# Mutations in a nanobody designed against flagellar protein FliT

Target, FliT from Alphaproteobacteria: METILHYIQELQRMADDLAGGVSDVTRYEEECESFFARLEEIVGDNFPAQASFLEARLTGARANMAYLLRQQGDMERHQSLVKRGLDGIYQSLKNPPLQVEADDGEGDYTY

Starting nanobody (VHH): EVKLVESGGGLVQPGGSLRLSCAASGSVSIIRVMGWYRQTPGKQRDLVADIFSSGFTVYGDSVKGRFTISRDNTKNTVYLQMNSLKPEDTAVYYCYGFGKNKQKYWGQGTQVTVSS

The predicted pose of the binder on its target:
Amino acid sequence: METILHYIQELQRMADDLAGGVSDVTRYEEECESFFARLEEIVGDNFPAQASFLEARLTGARANMAYLLRQQGDMERHQSLVKRGLDGIYQSLKNPPLQVEADDGEGDYTY
Amino acid sequence: EVKLVESGGGLVQPGGSLRLSCAASGSVSIIRVMGWYRQTPGKQRDLVADIFSSGFTVYGDSVKGRFTISRDNTKNTVYLQMNSLKPEDTAVYYCYGFGKNKQKYWGQGTQVTVSS
């Protein structure tokens, strides 16, 4: 859990940096992709029951980070959506939904 | 194609130290993250440490402060310095690489046994 929090906090820090302006966006582009991809792997490995749900949420956060990387759109809105999206992922892992039936308790829906 | 080769495992007494090495060869430029997992029989693999090409490192909670991951970019080699070893650190340690297309690369594993 603290491993995942470290990844989330670093992504949020990068979102703050990008929203505030940076001189070398290309360096941030490579780092953000690596962090998102690795976080997706760790989440999928450690929380397989929730993997599809969490992957969808990470995709949303990644999409908003892409707007920051392109310096496009409402930078403050995209920054907020990245940070809240990542916080929401961490809170979902920390406080998972109650499971009544262990075999069927997965929240593995992608719609 | 990427190949990962681990070395440095063995038997050590509690409180001792070991240094694991993982040499990457082949298309190493596509590897973005390298790291170590460990596994004991009947349990899931446990993340030990990650190191990014930027030098950013992440550690698992049970090893933080005792283990150090480092990278020698000139040799495409990653090291895991394991200090203050405990019997619960006994496991097969796997080198792991993660590429830009979410491709995963695993070594064959090296046994670390901490026992008196």
């Amino acid at each position: 859990m603290e491993t995942i929090l470290h990844y989330i906090q670093e992504l949020q820090r990068m979102a703050d940096d990008l929203a505030g302006g940076v001189s070398d966006v290309t360096r941030y582009e490579e780092e953000c992709e690596s962090f998102f991809a690795r976080l997706e792997e760790i989440v999928g490995d450690n929380f397989p029951a929730q993997a599809s749900f969490l992957e969808a949420r990470l995709t949303g956060a990644r999409a908003n980070m892409a707007y920051l990387l392109r310096q496009q759109g409402d930078m403050e809105r995209h920054q907020s959506l990245v940070k809240r999206g990542l916080d929401g992922i961490y809170q979902s892992l920390k406080n998972p939904p109650l499971q009544v039936e262990a075999d069927d308790g997965e929240g593995d829906y992608t719609y | 194609e990427v190949k990962l080769v681990e070395s440095g495992g063995g038997l050590v007494q509690p409180g001792g130290s070991l240094r694991l090495s993982c040499a990457a060869s082949g298309s190493v430029s596509i590897i973005r993250v390298m790291g170590w997992y460990r596994q004991t029989p009947g349990k899931q693999r446990d993340l030990v440490a990650d190191i990014f090409s930027s030098g950013f490192t992440v550690y698992g909670d049970s090893v933080k402060g005792r283990f150090t991951i480092s990278r020698d970019n000139t040799k495409n080699t990653v090291y895991l310095q394991m200090n203050s070893l405990k019997p619960e650190d006994t496991a097969v340690y796997y080198c792991y690489g993660f590429g830009k297309n979410k491709q995963k690369y695993w070594g064959q594993g090296t046994q670390v046994t901490v026992s008196s």

The site on FliT is almost entirely helical. It combines an N-terminal stretch, including T3, H6, Y7 and E10, with a largely acidic stretch from E30 to D45 that also presents F35, R38 and I42. Residues are numbered sequentially along each chain, without an antibody numbering scheme.

All structures and binding effects described here are computed, not measured. Each candidate is built from and compared with the reference, the best design up to that point.

## D50N

The D50N candidate's affinity is estimated to be far lower than that of the starting reference. In CDR2, D50 forms a salt bridge with target R38 and a hydrogen bond with target Y7. Asparagine is similar in size but uncharged, which suggests that the charge matters. The candidate has no reliable pose, so its contacts are unknown.

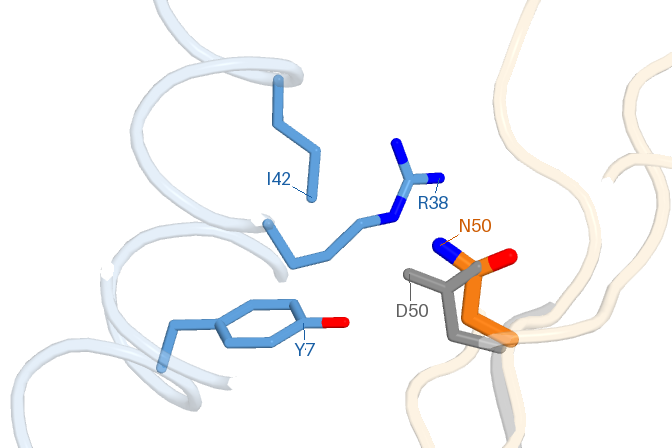
D50N overlaid on the reference pose, with the old side chain gray, the new one orange, and target Y7, R38 and I42 blue. The close-ups each come from a single predicted structure, whose polar contacts are dashed; a bond that most other predictions lack is treated as absent in the text.

## D50Y

Once D50Y is made, the predicted interaction is severely undermined. Tyrosine replaces the carboxylate facing target R38 with a bulky neutral ring that cannot form a salt bridge, and the binding geometry becomes uncertain.

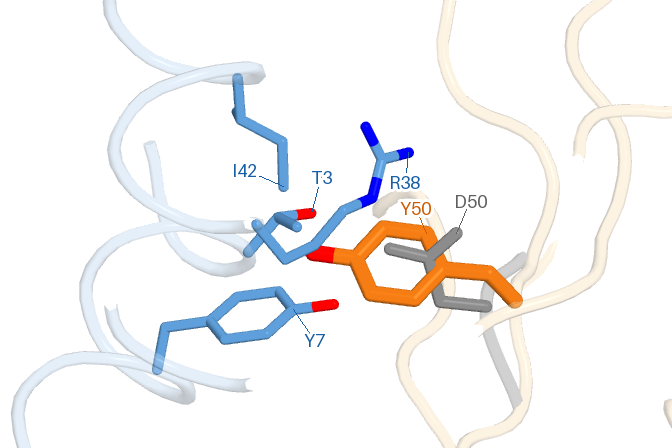
D50Y overlaid on the reference pose, with target T3, Y7, R38 and I42.

## F52M

F52M is predicted to be a roughly neutral change. The CDR2 phenylalanine lies against target Y7, S34, F35 and R38, whereas methionine keeps only Y7 and F35. Binder L47 and S54 gain packing against target T3 and E31, respectively, while binder Y59 loses its backbone hydrogen bond to T3. These shifts may offset one another, and the reference keeps F52.

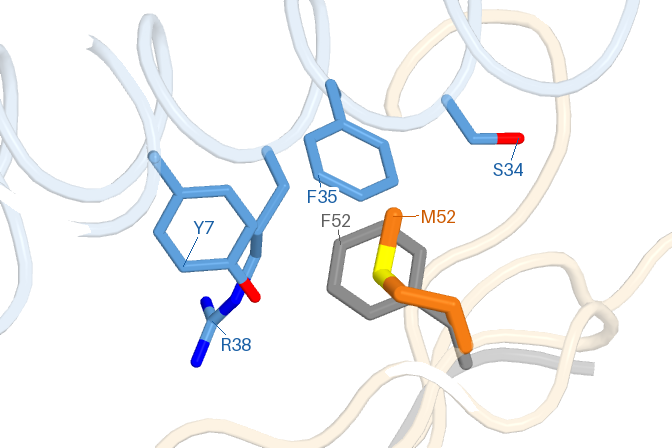
F52M beside target Y7, S34, F35 and R38.

## Y59L

For Y59L, computed binding is essentially flat. This CDR2 residue hydrogen-bonds to target T3 through its backbone both before and after the mutation, which probably explains why the ring is dispensable. The mutation is not carried forward.

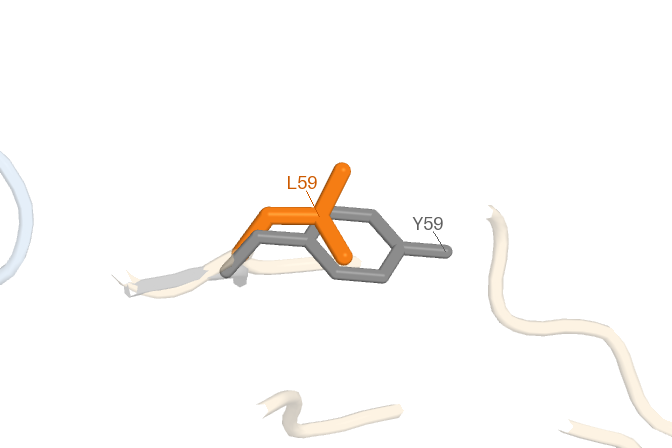
Y59L, with no target residue near enough to be drawn.

## F98L

Modelling gives largely unaltered binding for F98L. In CDR3, leucine rests against target A37 and R38 as phenylalanine does, so a smaller hydrophobic side chain appears sufficient. The reference is unchanged.

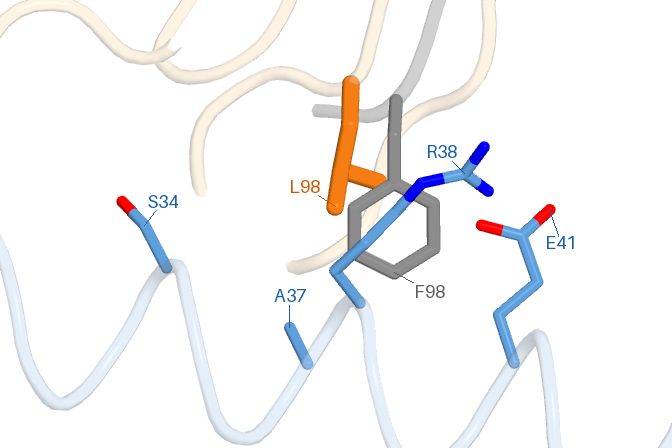
F98L beside target S34, A37, R38 and E41.

## R32L and D50I

The affinity of the R32L and D50I candidate is estimated to be far below that of the reference. Hydrophobic residues replace two salt-bridge partners: R32 in CDR1, which pairs with target E30, and D50, which pairs with target R38. No dependable pose emerges, and the two effects cannot be separated.

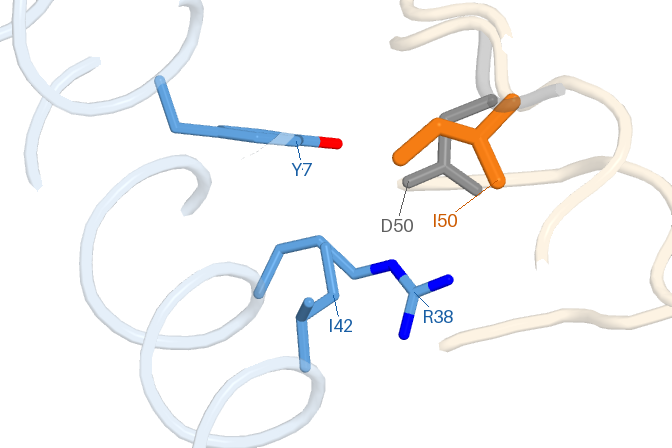
D50I overlaid on the reference pose, with target Y7, R38 and I42.

## D50Q

With D50Q in place, the modelled interaction is greatly weakened. Glutamine can form hydrogen bonds, but it is longer than aspartate and offers target R38 no countercharge. The complex cannot be modelled with confidence, and polarity alone seems insufficient here.

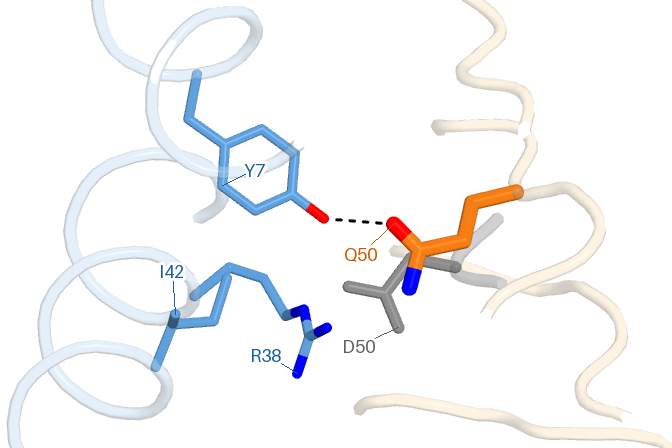
D50Q with target Y7, R38 and I42.

## V58A

V58A is predicted to give a better binder. Valine in CDR2 contacts target T3 and Y7, while alanine keeps only Y7. Nearby binder F56 adds contacts with target H6 and Y7, so removing the branched side chain may let this part of CDR2 settle against the helix. The candidate becomes the reference.

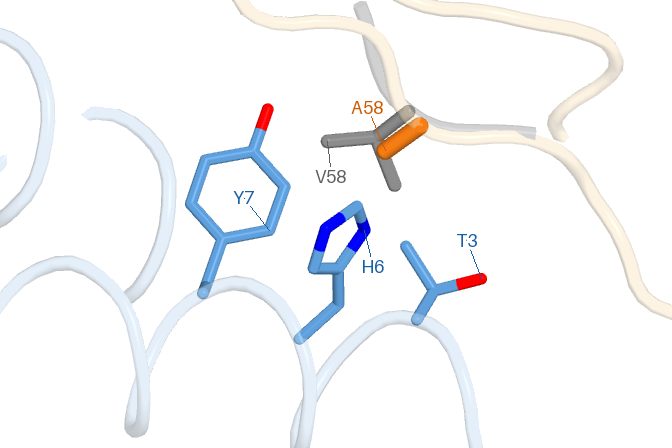
V58A beside target T3, H6 and Y7.

## D50T

For D50T, computed binding is sharply down. Threonine's short, neutral side chain has a hydroxyl but cannot reproduce the ionic pairing with target R38. That is a plausible cause, although there is no trustworthy pose to inspect.

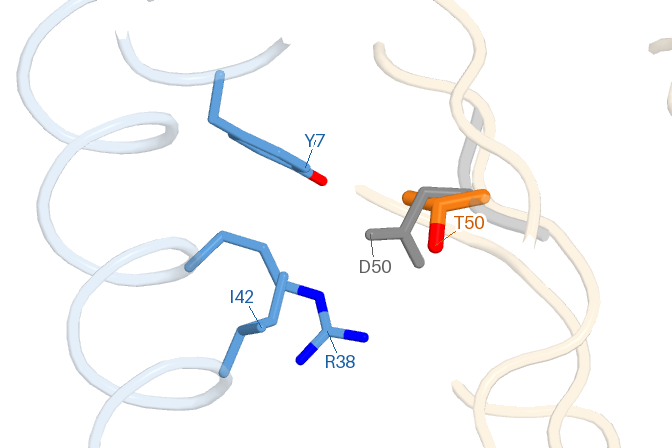
D50T overlaid on the reference pose, with target Y7, R38 and I42.

## D50G and F56W

Modelling gives severely impaired binding for D50G with F56W. Glycine removes the side chain that links target Y7 and R38, while tryptophan enlarges a CDR2 ring that lies against target H6, Y7, E10 and F35. The resulting pose is uncertain. Losing D50 could account for the decline, so F56W cannot be judged separately.

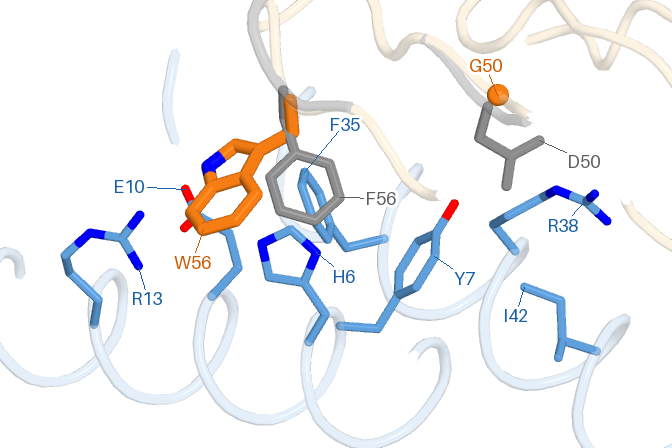
F56W and D50G overlaid on the reference pose, with target H6, Y7, E10, R13, F35, R38 and I42.

## V33D

The V33D candidate's affinity is estimated to be lower than that of the reference. In CDR1, valine only grazes target R38. Aspartate and neighbouring binder R32 both gain hydrogen bonds to target S34, and binder S54 gains packing against target E31, but binder F52 loses contact with target Y7. That loss, or the cost of another negative charge near an acidic helix, may outweigh the new bonds.

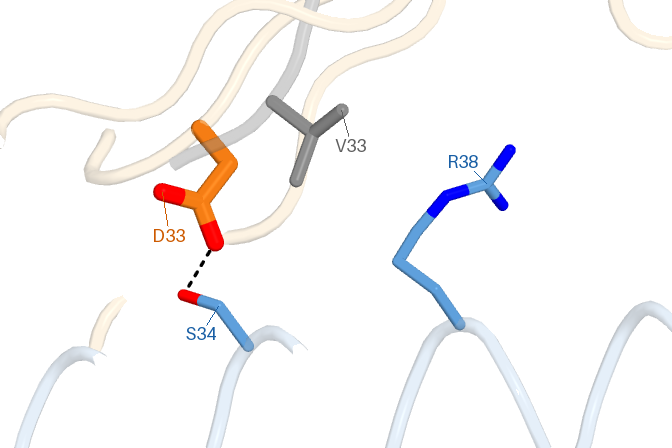
V33D beside target S34 and R38.

## D50Q and Y96T

Once D50Q and Y96T are made, the predicted interaction is much weaker. Both alter partners of target R38: D50 supplies the salt bridge, and Y96 in CDR3 supplies packing and a hydrogen bond. The candidate cannot be placed reliably. Because D50Q alone is already strongly unfavorable, the role of Y96T remains unresolved.

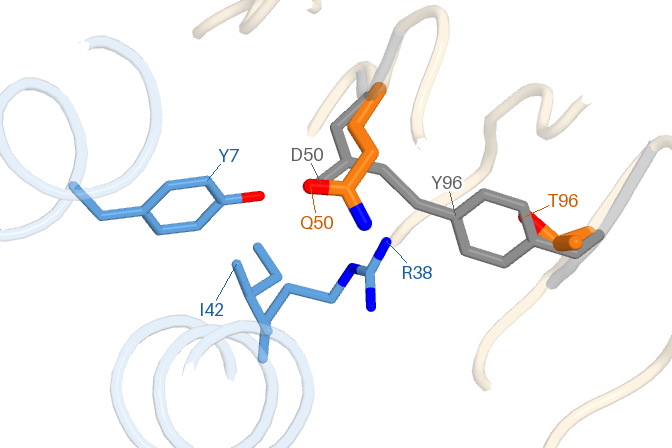
D50Q and Y96T overlaid on the reference pose, with target Y7, R38 and I42.

## D50Y on the A58 background

D50Y, now made in the reference carrying A58, is predicted to give a far worse binder. Again no credible pose is found. The extra packing around binder F56 apparently cannot compensate for losing the aspartate's bonds to target Y7 and R38.

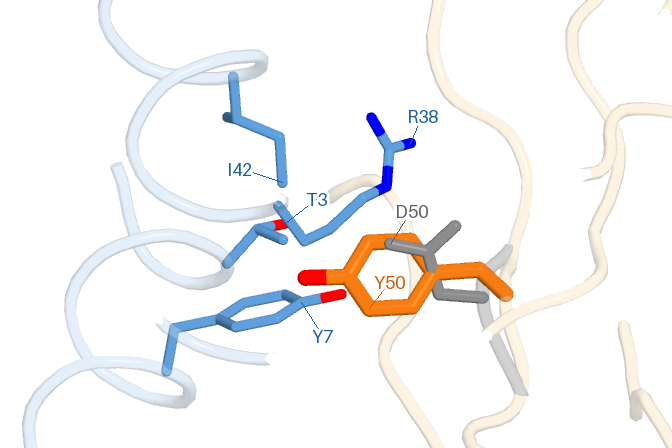
D50Y overlaid on the reference pose, with target T3, Y7, R38 and I42.

## F52T

For F52T, computed binding falls steeply. A small polar side chain replaces the ring spanning target Y7, S34, F35 and R38, leaving the pose unresolved. Given that methionine is tolerated, threonine probably offers too little reach and hydrophobic surface.

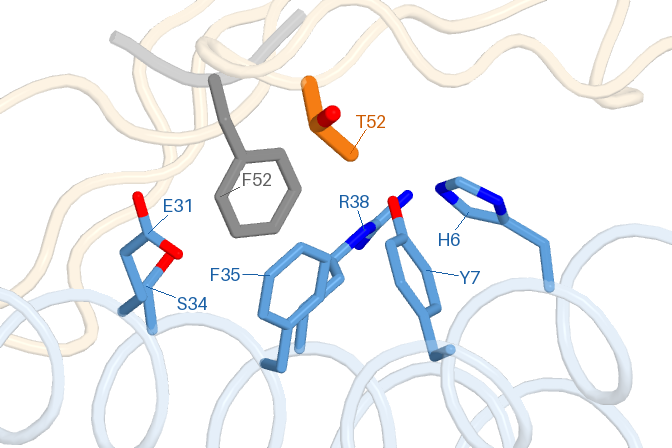
F52T with target H6, Y7, E31, S34, F35 and R38.

## D50F

Modelling gives greatly impaired binding for D50F. Phenylalanine can supply neither the hydrogen bond to target Y7 nor the salt bridge to target R38, and its placement is uncertain. Small and large replacements fare alike, pointing to the lost carboxylate more than to crowding.

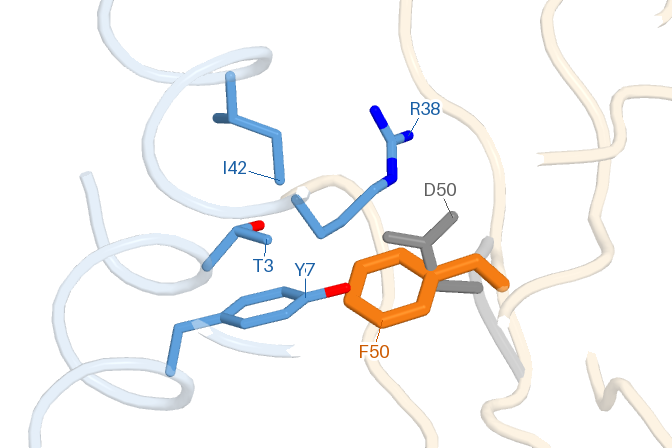
D50F overlaid on the reference pose, with target T3, Y7, R38 and I42.

## K104H

The K104H candidate's affinity is estimated to be higher than that of the reference. The CDR3 lysine forms a salt bridge with target E41, whereas histidine hydrogen-bonds to E41 and packs against it. Binder framework residue D61 also gains a hydrogen bond to the backbone of target T3. A compact polar ring may fit here better than a flexible charged chain. The candidate becomes the reference, carrying V58A and K104H.

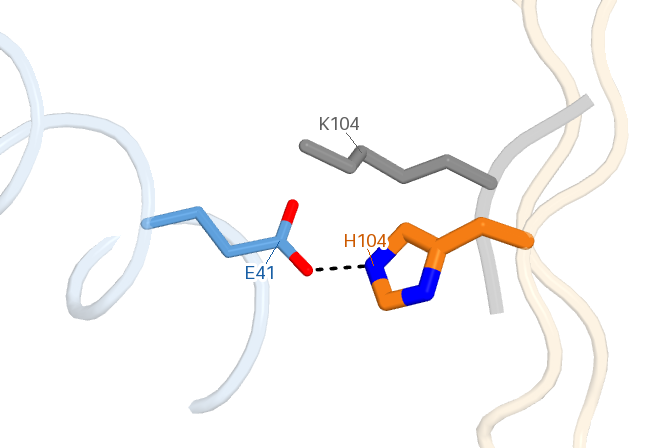
K104H beside target E41.

## S53N and F98L

Once S53N and F98L are made, the predicted interaction is strengthened. In CDR2, S53 only brushes target E31, and asparagine has no persistent target contact. In CDR3, F98 contacts target A37 in the current reference, while leucine contacts target R38. F98L alone is neutral in the starting design and S53N is not tested alone, so neither can take the credit, and the contacts offer no clear explanation. Both enter the reference.

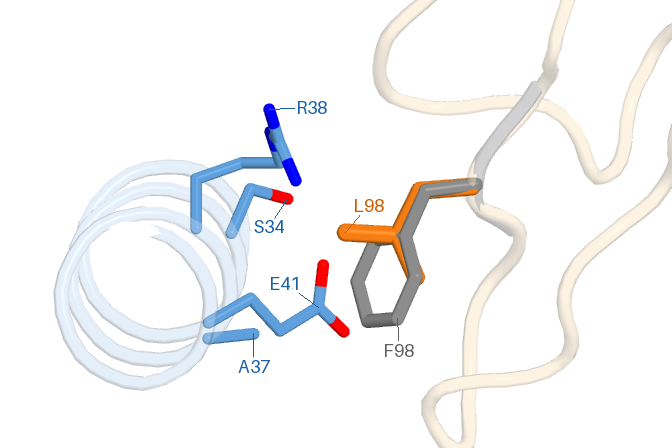
F98L beside target S34, A37, R38 and E41.

## F52L

F52L is predicted to give a worse binder. Leucine keeps contact with target Y7 and F35 but gives up S34 and R38. Binder R32 switches its salt bridge from target E30 to E33, binder S54 gains packing against target E31, and binder D61 loses hydrogen bonds to the backbone of target M1 and T3.

Methionine gives up the same two direct contacts without penalty in the starting design, so their loss alone does not explain the result. Leucine's branched shape, the wider rearrangement or the different background may contribute. F52 is retained.

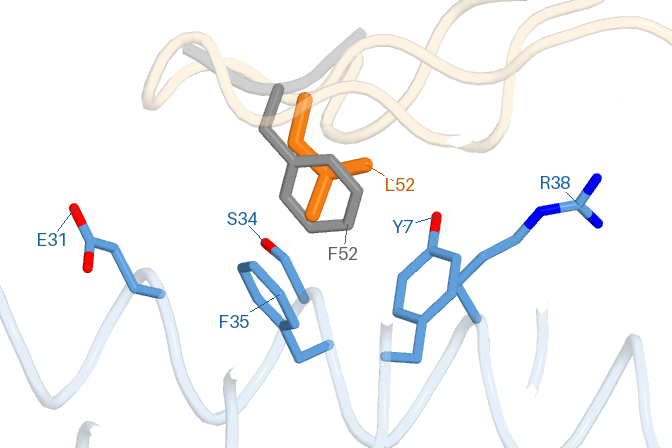
F52L beside target Y7, E31, S34, F35 and R38.

## Final design and target preferences

The best design carries S53N, V58A, F98L and K104H. Its interface is modelled with confidence, and its predicted binding is far better than that of the starting nanobody.

Final sequence: EVKLVESGGGLVQPGGSLRLSCAASGSVSIIRVMGWYRQTPGKQRDLVADIFNSGFTAYGDSVKGRFTISRDNTKNTVYLQMNSLKPEDTAVYYCYGLGKNKQHYWGQGTQVTVSS

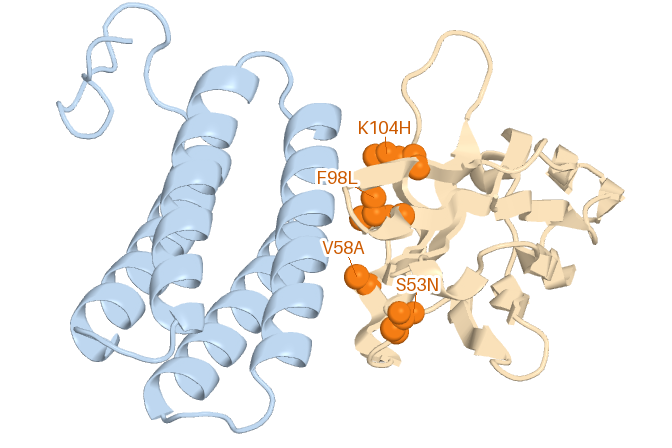
The final complex, with the target pale blue, the binder pale orange and the side chains that differ from the start as orange spheres.

Above all, the predictions favor aspartate at binder position 50, pairing with target R38 and hydrogen-bonding to target Y7. Binder V33, Y37, Y96 and L98 surround the same arginine, with both tyrosines adding hydrogen bonds. Position 52 calls for a large hydrophobic side chain against target Y7 and F35: phenylalanine, with methionine tolerated in the starting background. Binder F56 extends this packing and binder R32 pairs with target E30, although neither is tested alone.

The predictions also favor a small alanine at 58, histidine at 104 facing target E41, and N53 together with L98. They disfavor every tested replacement of D50, threonine or leucine at 52, and aspartate at 33, even though it adds hydrogen bonds.